# Side-chain replacements in a nanobody against Na(+)-translocating NADH-quinone reductase subunit B

The target is Na(+)-translocating NADH-quinone reductase subunit B from Shewanella.

Target sequence: MTQQELIERFDAQTLAPTIINTADATHYLVGGEDELGNFYQLTAPNKRPLLYFSLDQAKTQLKQMGLTHAHFELCSAYDEMIGIEPQIADKSSIEIRF

Starting nanobody, numbered sequentially along the chain: QVQLVESGGGSVQAGGSLRLSCAASGSTSSIKAMGWFRQAPGKEREGVAALYTGSGRTYYADSVKGRFTVSLDNAKNTVYLQMNSLKPEDTALYYCAATTTFPSFLLDAESYAYWGQGTQVTVSA

Computed backbone of the complex, before any changes:
Amino acid sequence: MTQQELIERFDAQTLAPTIINTADATHYLVGGEDELGNFYQLTAPNKRPLLYFSLDQAKTQLKQMGLTHAHFELCSAYDEMIGIEPQIADKSSIEIRF
Amino acid sequence: QVQLVESGGGSVQAGGSLRLSCAASGSTSSIKAMGWFRQAPGKEREGVAALYTGSGRTYYADSVKGRFTVSLDNAKNTVYLQMNSLKPEDTALYYCAATTTFPSFLLDAESYAYWGQGTQVTVSA
């Protein structure tokens, strides 16, 4: 999803601004999450995925889009490594301000 | 319409635990988010912990992460707040809140239309 598309969805309150730290903790994804938990990642205009290397970089991207809050989520390393849905569906997440 | 009733507040010493409950009644099938807010004397109401009912995702204020757990019993339309390792700065009036619209910021009090009357939590040193 492009930056402009995400901004329109945030303004319409159909997506919640979200930062996901990848399971290996090396990268951050920026995007929005809908009420069913589907994540829509920010991509370049050519649909190339955009990866961020720190929480501060990810926050700066959302701040440039006019946002002052986001949800921050950690992906389970177990889910990423083997693709089996864990019995624990809990993703510990925080709401951050900037 | 949605009505919320909190219970479980009280006084504990620092390091103690409490569990708050909030029973929802009325048009509960239309609830999209539920959560806990708190207000200390002379301070603004702040978000503590909340969840989306559709995804089950939970979100916490940074100050309570790792100490508090929010959960939902769908069969009872009841949200819980398990508070562990309580500190004097957790002393506040705790409110349950619910909304029938999707809140893009889950810990933003302005996104919530329905509020309980609050339950007091007091943590002594």

All structures and binding outcomes below are computed predictions, not measurements.

## Lys32 to Arg, Phe102 to Leu, Ser104 to Asp

The starting nanobody is the first template. Its CDR1 Lys32 forms a salt bridge with target Glu35. In CDR3, Phe102 packs against target Thr14, Leu15, Ala16, Asp34 and Glu35, while Ser104 grazes the region around target Pro17 and His71. Together the replacements are predicted to be deleterious. The variant cannot be placed reliably, though leucine plausibly covers less surface than the ring it replaces.

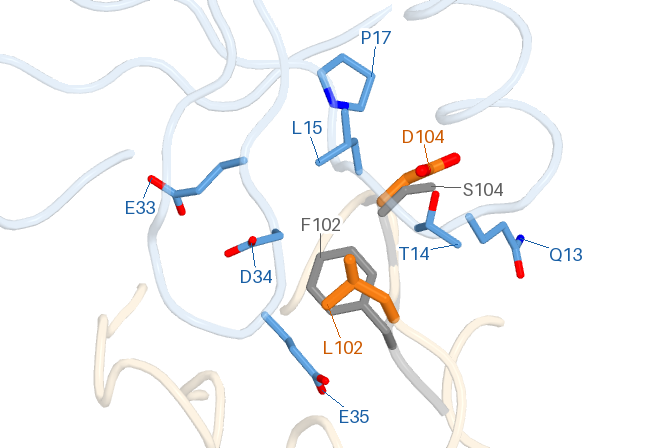
Phe102 to Leu and Ser104 to Asp near target Leu15, Pro17 and Glu35, with old side chains gray, new ones orange and target residues blue. Dashes in these pictures mark polar contacts in a single prediction; some don't hold up in repeat predictions, and the text doesn't count them.

## Lys32 to Arg, Phe102 to Pro, Phe105 to Ala

Alongside the replacements at 32 and 102, this variant alters CDR3 Phe105, which rests on target Pro17 and His69. Predicted affinity falls sharply. No dependable binding mode emerges. Removing both rings probably costs nonpolar contact, and proline may also constrain the loop.

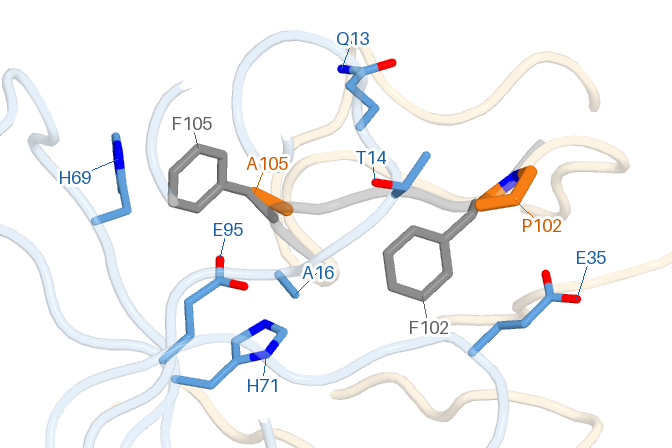
Phe102 to Pro and Phe105 to Ala, laid onto the template's pose, near target Ala16, Glu35 and His69.

## Thr58 to Asn, Tyr59 to Leu, Leu106 to Tyr

In CDR2, Thr58 brushes target Lys91 and Ser93, and Tyr59 hydrogen-bonds to target Glu33 and Glu73 while packing on His71, Glu73, Ser93 and Ile94. The backbone of CDR3 Leu106 bonds to target His71 and Glu95. The modelled interface deteriorates. The new contacts are uncertain, but leucine at 59 has no polar group to replace the tyrosine hydroxyl.

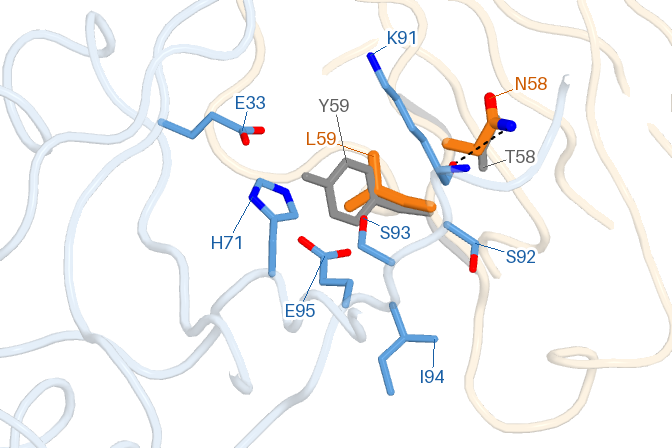
Tyr59 to Leu and Thr58 to Asn near target Glu33, His71 and Ser93.

## Thr58 to Ser, Ser104 to Leu, Leu106 to His

The template's Thr58 and Ser104 touch the target only lightly, and Leu106 binds through its backbone. This combination is predicted to be strongly deleterious. The model settles on no position for the nanobody, and the old contacts do not explain so large a loss.

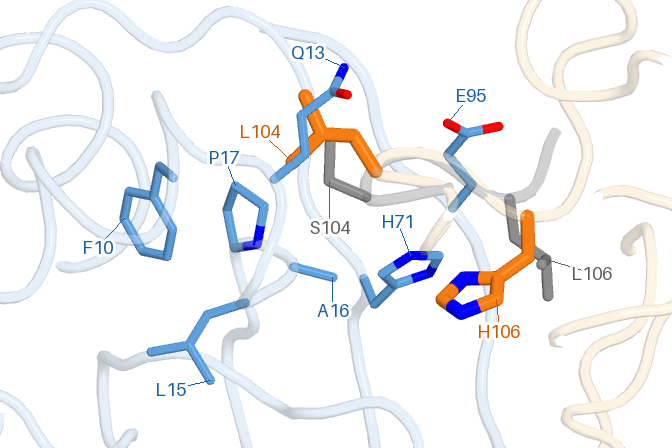
Ser104 to Leu and Leu106 to His near target Pro17, His71 and Glu95.

## Phe102 to Leu, Ser104 to Tyr, Phe105 to Leu

Both CDR3 phenylalanines, which cover target Thr14 to Pro17 and His69 between them, become leucine, and the lightly engaged Ser104 gains a ring. Predicted affinity falls. The docking is unreliable, so the cause is open, though a ring at 104 apparently does not offset the other replacements.

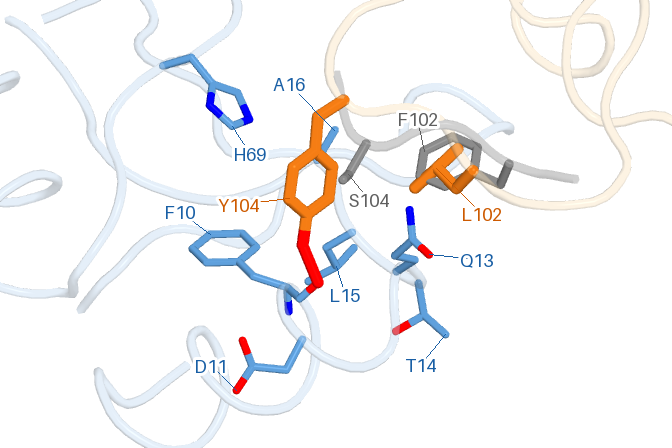
Phe102 to Leu and Ser104 to Tyr near target Gln13, Leu15 and His69.

## Thr58 to Lys, Tyr59 to Arg, Phe102 to Asn

Basic residues replace Thr58, beside target Lys91, and Tyr59, bonded to target Glu33 and Glu73. A small amide replaces the broadly packed Phe102. The modelled interface deteriorates markedly, leaving no trustworthy arrangement. Repulsion between Lys58 and target Lys91 could contribute, as could lost packing at 102.

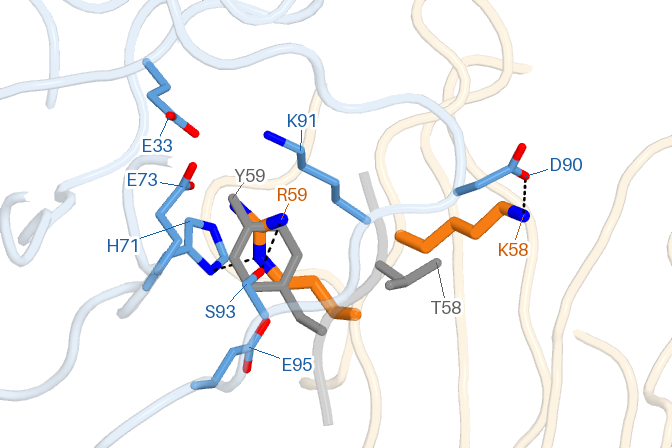
Tyr59 to Arg and Thr58 to Lys near target Glu33, Glu73 and Lys91.

## Tyr59 to Glu, Ser104 to Asp

Acids replace Tyr59, the partner of target Glu33 and Glu73, and Ser104, near target His71. A large drop in predicted affinity follows. The complex is poorly defined. In this template, added negative charge may be hard to accommodate against an already acidic surface.

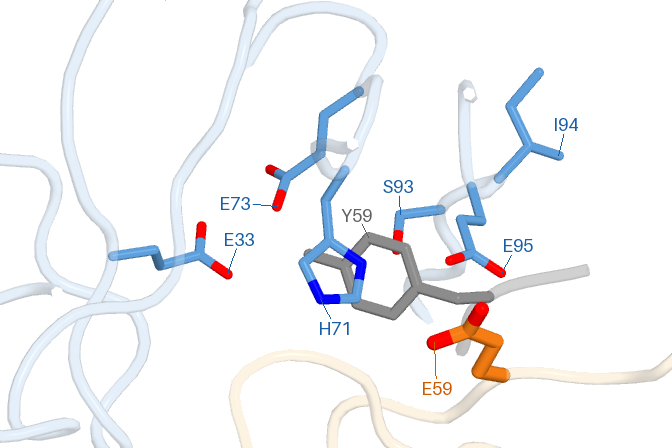
Tyr59 to Glu near target Glu33, His71, Glu73 and Glu95.

## Lys32 to Arg, Tyr52 to Arg, Ser104 to Asp

In the template, Lys32 pairs with target Glu35, CDR2 Tyr52 packs on target His71, and Ser104 makes only glancing contact. The set is predicted to be beneficial and becomes the template.

Arg32 keeps the salt bridge, while Arg52 only skims target Ala16 and His71. Asp104 packs on target His69 and bonds through its backbone to His71. Nanobody Ser55 and Arg57 gain hydrogen bonds to target Lys91, although Tyr59 loses Glu73 and Arg57 stops packing on Glu33. Since Arg32 and Asp104 were predicted to be deleterious alongside Leu102, keeping Phe102, adding Arg52, or both probably make the difference.

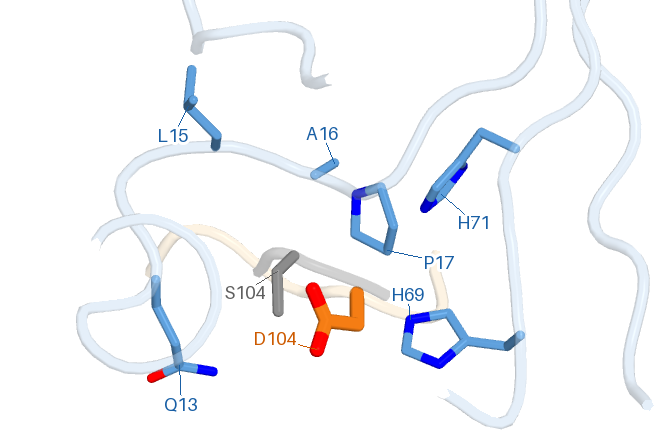
Ser104 to Asp near target Ala16, Pro17, His69 and His71.

## Phe105 to Leu, Ser111 to Thr

Phe105 now packs on target His69, Glu95 and Arg97, whereas CDR3 Ser111 has no lasting target contact. The modelled interface improves, and both replacements are carried forward.

Leu105 still packs on target His69 and Glu95, and Thr111 stays clear. Asp104 gains hydrogen bonds to target His69 and His71, while Arg57 loses packing on target Lys91 and Phe102 on Asp34. The smaller leucine may let its neighbour settle against the histidines, though an indirect effect of Thr111 cannot be excluded.

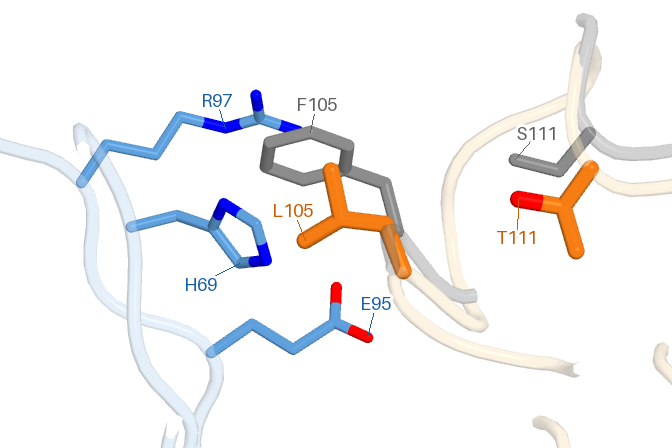
Phe105 to Leu and Ser111 to Thr, with target His69, Glu95 and Arg97.

## Gly56 to Asn, Tyr59 to Glu

CDR2 Gly56 lies at the edge of target Lys91. Tyr59 now hydrogen-bonds to target His71 and packs on it, Ser93 and Glu95. The pair is predicted to be highly deleterious. No reliable pose results. Glu59 may be repelled by target Glu95, and losing glycine could strain the loop.

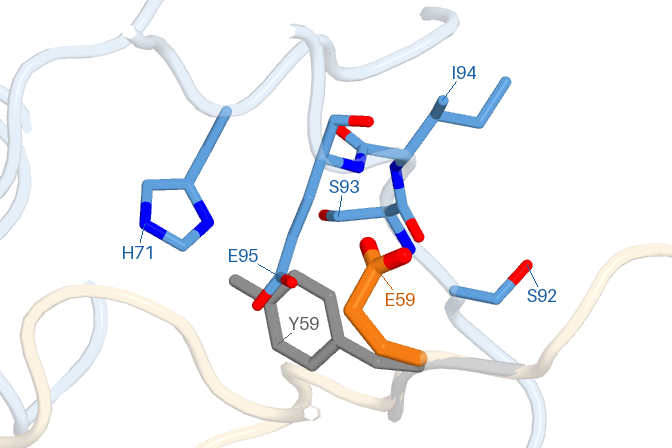
Tyr59 to Glu, laid onto the template's pose, near target His71, Ser93 and Glu95.

## Gly54 to Lys, Thr58 to Ser, Tyr59 to Glu

CDR2 Gly54 scarcely reaches target Glu35 and Leu36. Thr58 pairs backbone to backbone with target Lys91 and Ser93, and Tyr59 sits against target His71, Ser93 and Glu95. Predicted affinity rises substantially, making this variant the template.

Lys54 packs on target Glu35 and Leu36 and forms a salt bridge with Glu35. Ser58 preserves the backbone pairing. Glu59 hydrogen-bonds to target His71 and Ser93, despite the like charge of Glu95 nearby. Nanobody Pro103 gains packing on target Glu35, and Leu106 loses its bond to Glu95. Lys54 may supply the anchor and charge balance that earlier Glu59 variants lacked, but no replacement is isolated.

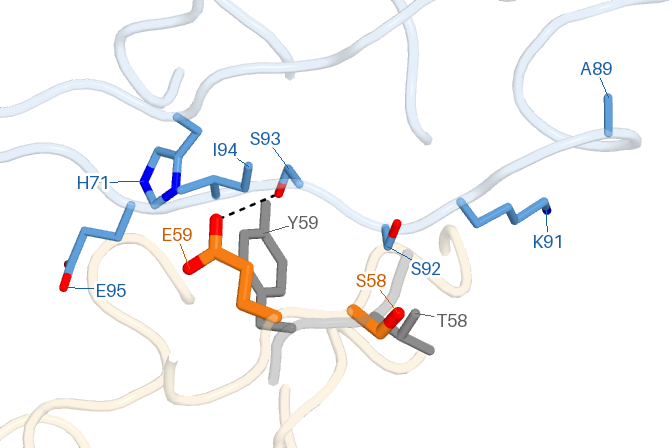
Tyr59 to Glu and Thr58 to Ser near target His71, Lys91, Ser93 and Glu95.

## Arg52 to Thr, Phe102 to Tyr

In this template, Arg52 forms a salt bridge with target Glu33 and a hydrogen bond with His71, and Phe102 lies along target Gln13 to Ala16. The modelled interface deteriorates severely.

The nanobody adopts a different pose. Thr52 packs on target Asp11, while Tyr102 packs on target Phe10, Leu67 and His69 and bonds to Gln13 and Gly66. Losing the salt bridge, adding the hydroxyl, or both may destabilize the earlier arrangement.

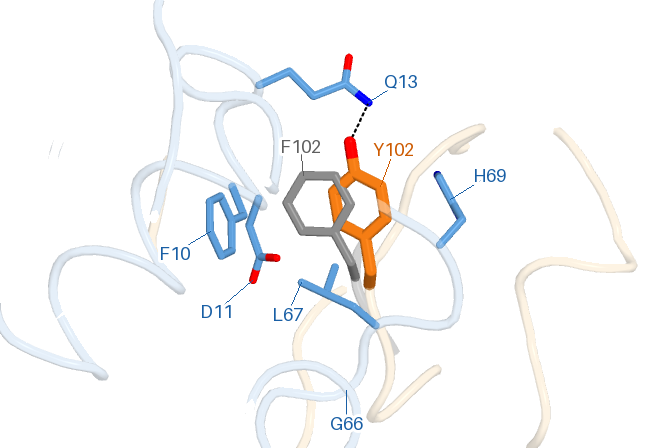
Phe102 to Tyr, with the template laid onto the new pose, near target Phe10, Gln13, Leu67 and His69.

## Arg57 to Tyr, Glu59 to Asp, Phe102 to Tyr

CDR2 Arg57 forms salt bridges with target Glu33 and Glu73 and bonds to the Lys91 backbone. Glu59 bonds to target His71 and Ser93, and Phe102 covers target Gln13 to Ala16. Predicted affinity falls steeply, with no credible placement. Tyrosine cannot supply the charge of Arg57, and the shorter Asp59 may not reach its partners.

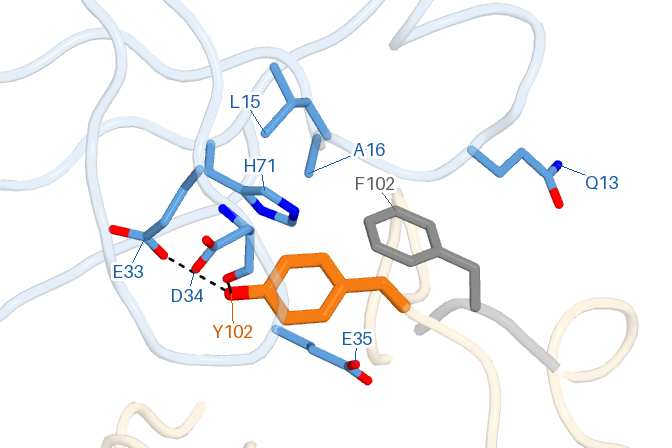
Phe102 to Tyr near target Gln13, Leu15, Ala16 and Glu35.

## Leu106 to Ile, Asp108 to Glu

Leu106 no longer contacts the target consistently, and CDR3 Asp108 only grazes target Arg97. These conservative replacements are predicted to be deleterious.

Ile106 remains disengaged. Glu108 forms a salt bridge with target Arg97 but also approaches the like-charged Glu95. Nanobody Arg32, Arg57 and Phe102 gain some packing, while Arg52 loses its bonds to target Glu33 and His71. That loss and the repulsion probably outweigh the gains.

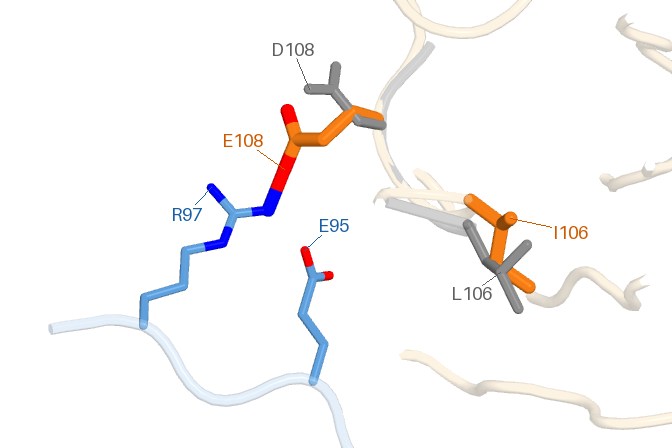
Asp108 to Glu and Leu106 to Ile, with target Glu95 and Arg97.

## Lys54 to Gly, Asp104 to Ser

Both positions revert to their starting residues. Lys54 engages target Glu35 and Leu36, while Asp104 packs on target Ala16 and His69 and hydrogen-bonds to His69 and His71. The reversion is predicted to be strongly deleterious, and the binding mode becomes uncertain. At least one of these side chains therefore seems important in this template.

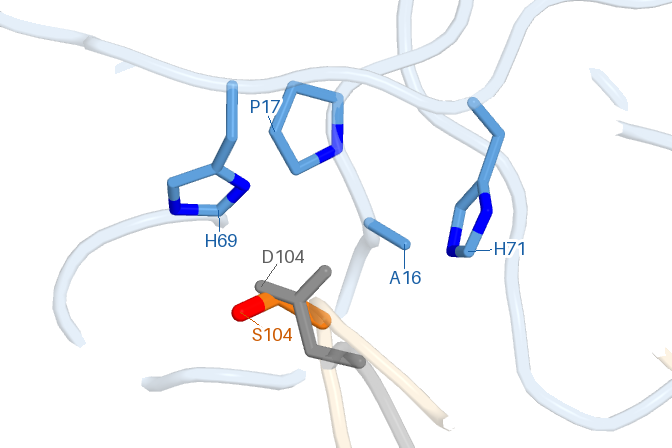
Asp104 to Ser near target Ala16, Pro17, His69 and His71.

## Gly56 to Ser, Phe102 to Trp, Pro103 to Ile

Gly56 borders target Lys91, Phe102 lies on target Gln13 to Ala16, and CDR3 Pro103 packs on target Glu35. The modelled interface deteriorates greatly and cannot be defined with confidence. Tryptophan may be too bulky, and replacing glycine and proline may reshape both loops.

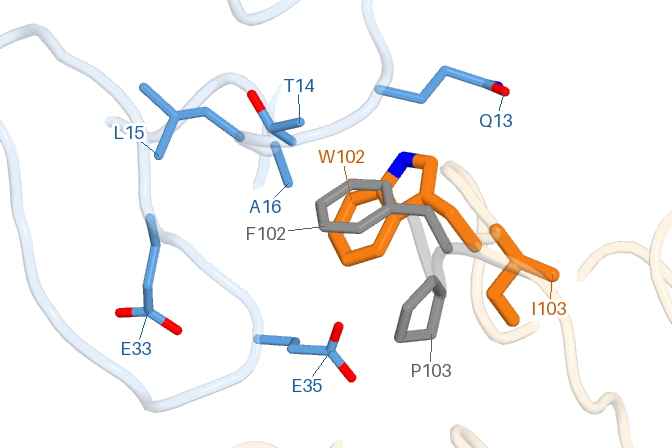
Phe102 to Trp and Pro103 to Ile, laid onto the template's pose, near target Gln13, Leu15 and Glu35.

## What the predictions favor

The best design carries Arg32, Arg52, Lys54, Ser58, Glu59, Asp104, Leu105 and Thr111. Its interface is modelled with confidence, and its predicted affinity is far above that of the starting nanobody.

Its sequence: QVQLVESGGGSVQAGGSLRLSCAASGSTSSIRAMGWFRQAPGKEREGVAALRTKSGRSEYADSVKGRFTVSLDNAKNTVYLQMNSLKPEDTALYYCAATTTFPDLLLDAETYAYWGQGTQVTVSA

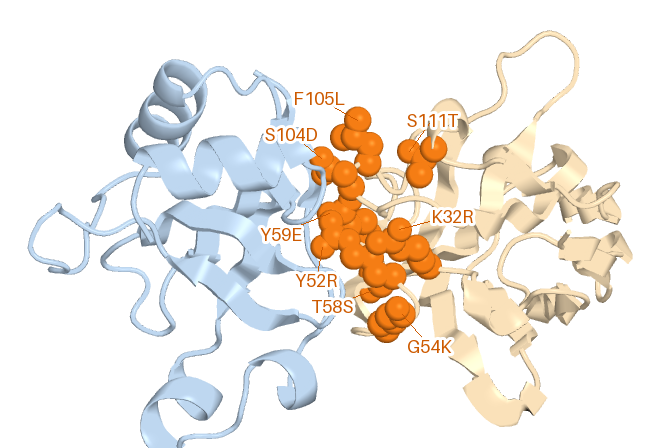
The whole final complex, with the target pale blue, the nanobody pale orange and side chains that differ from the start as orange spheres.

The predictions favor long, basic side chains against the target's acidic patch: Arg32 and Lys54 for Glu35, Arg52 for Glu33, and Arg57 for Glu33 and Glu73. The backbones of nanobody Ser55 and Ser58 add hydrogen bonds, with target Glu35 and Lys91 and with Lys91 and Ser93, respectively.

Hydrogen-bond acceptors suit the target's histidines, with Asp104 meeting His69 and His71, and Glu59 meeting His71 and Ser93. Glu59 depends on context, appearing in a favored design only alongside Lys54 and Ser58. Nonpolar packing comes from Phe102 on target Gln13 to Ala16, Pro103 on Glu35, and Leu105 on His69, Glu95 and Arg97.

Every variant replacing Phe102, Gly56 or Leu106 is predicted to be deleterious, though always with other replacements present. The predictions favor keeping these residues, preserving the basic side chains of CDR2, and avoiding further negative charge near target Glu95.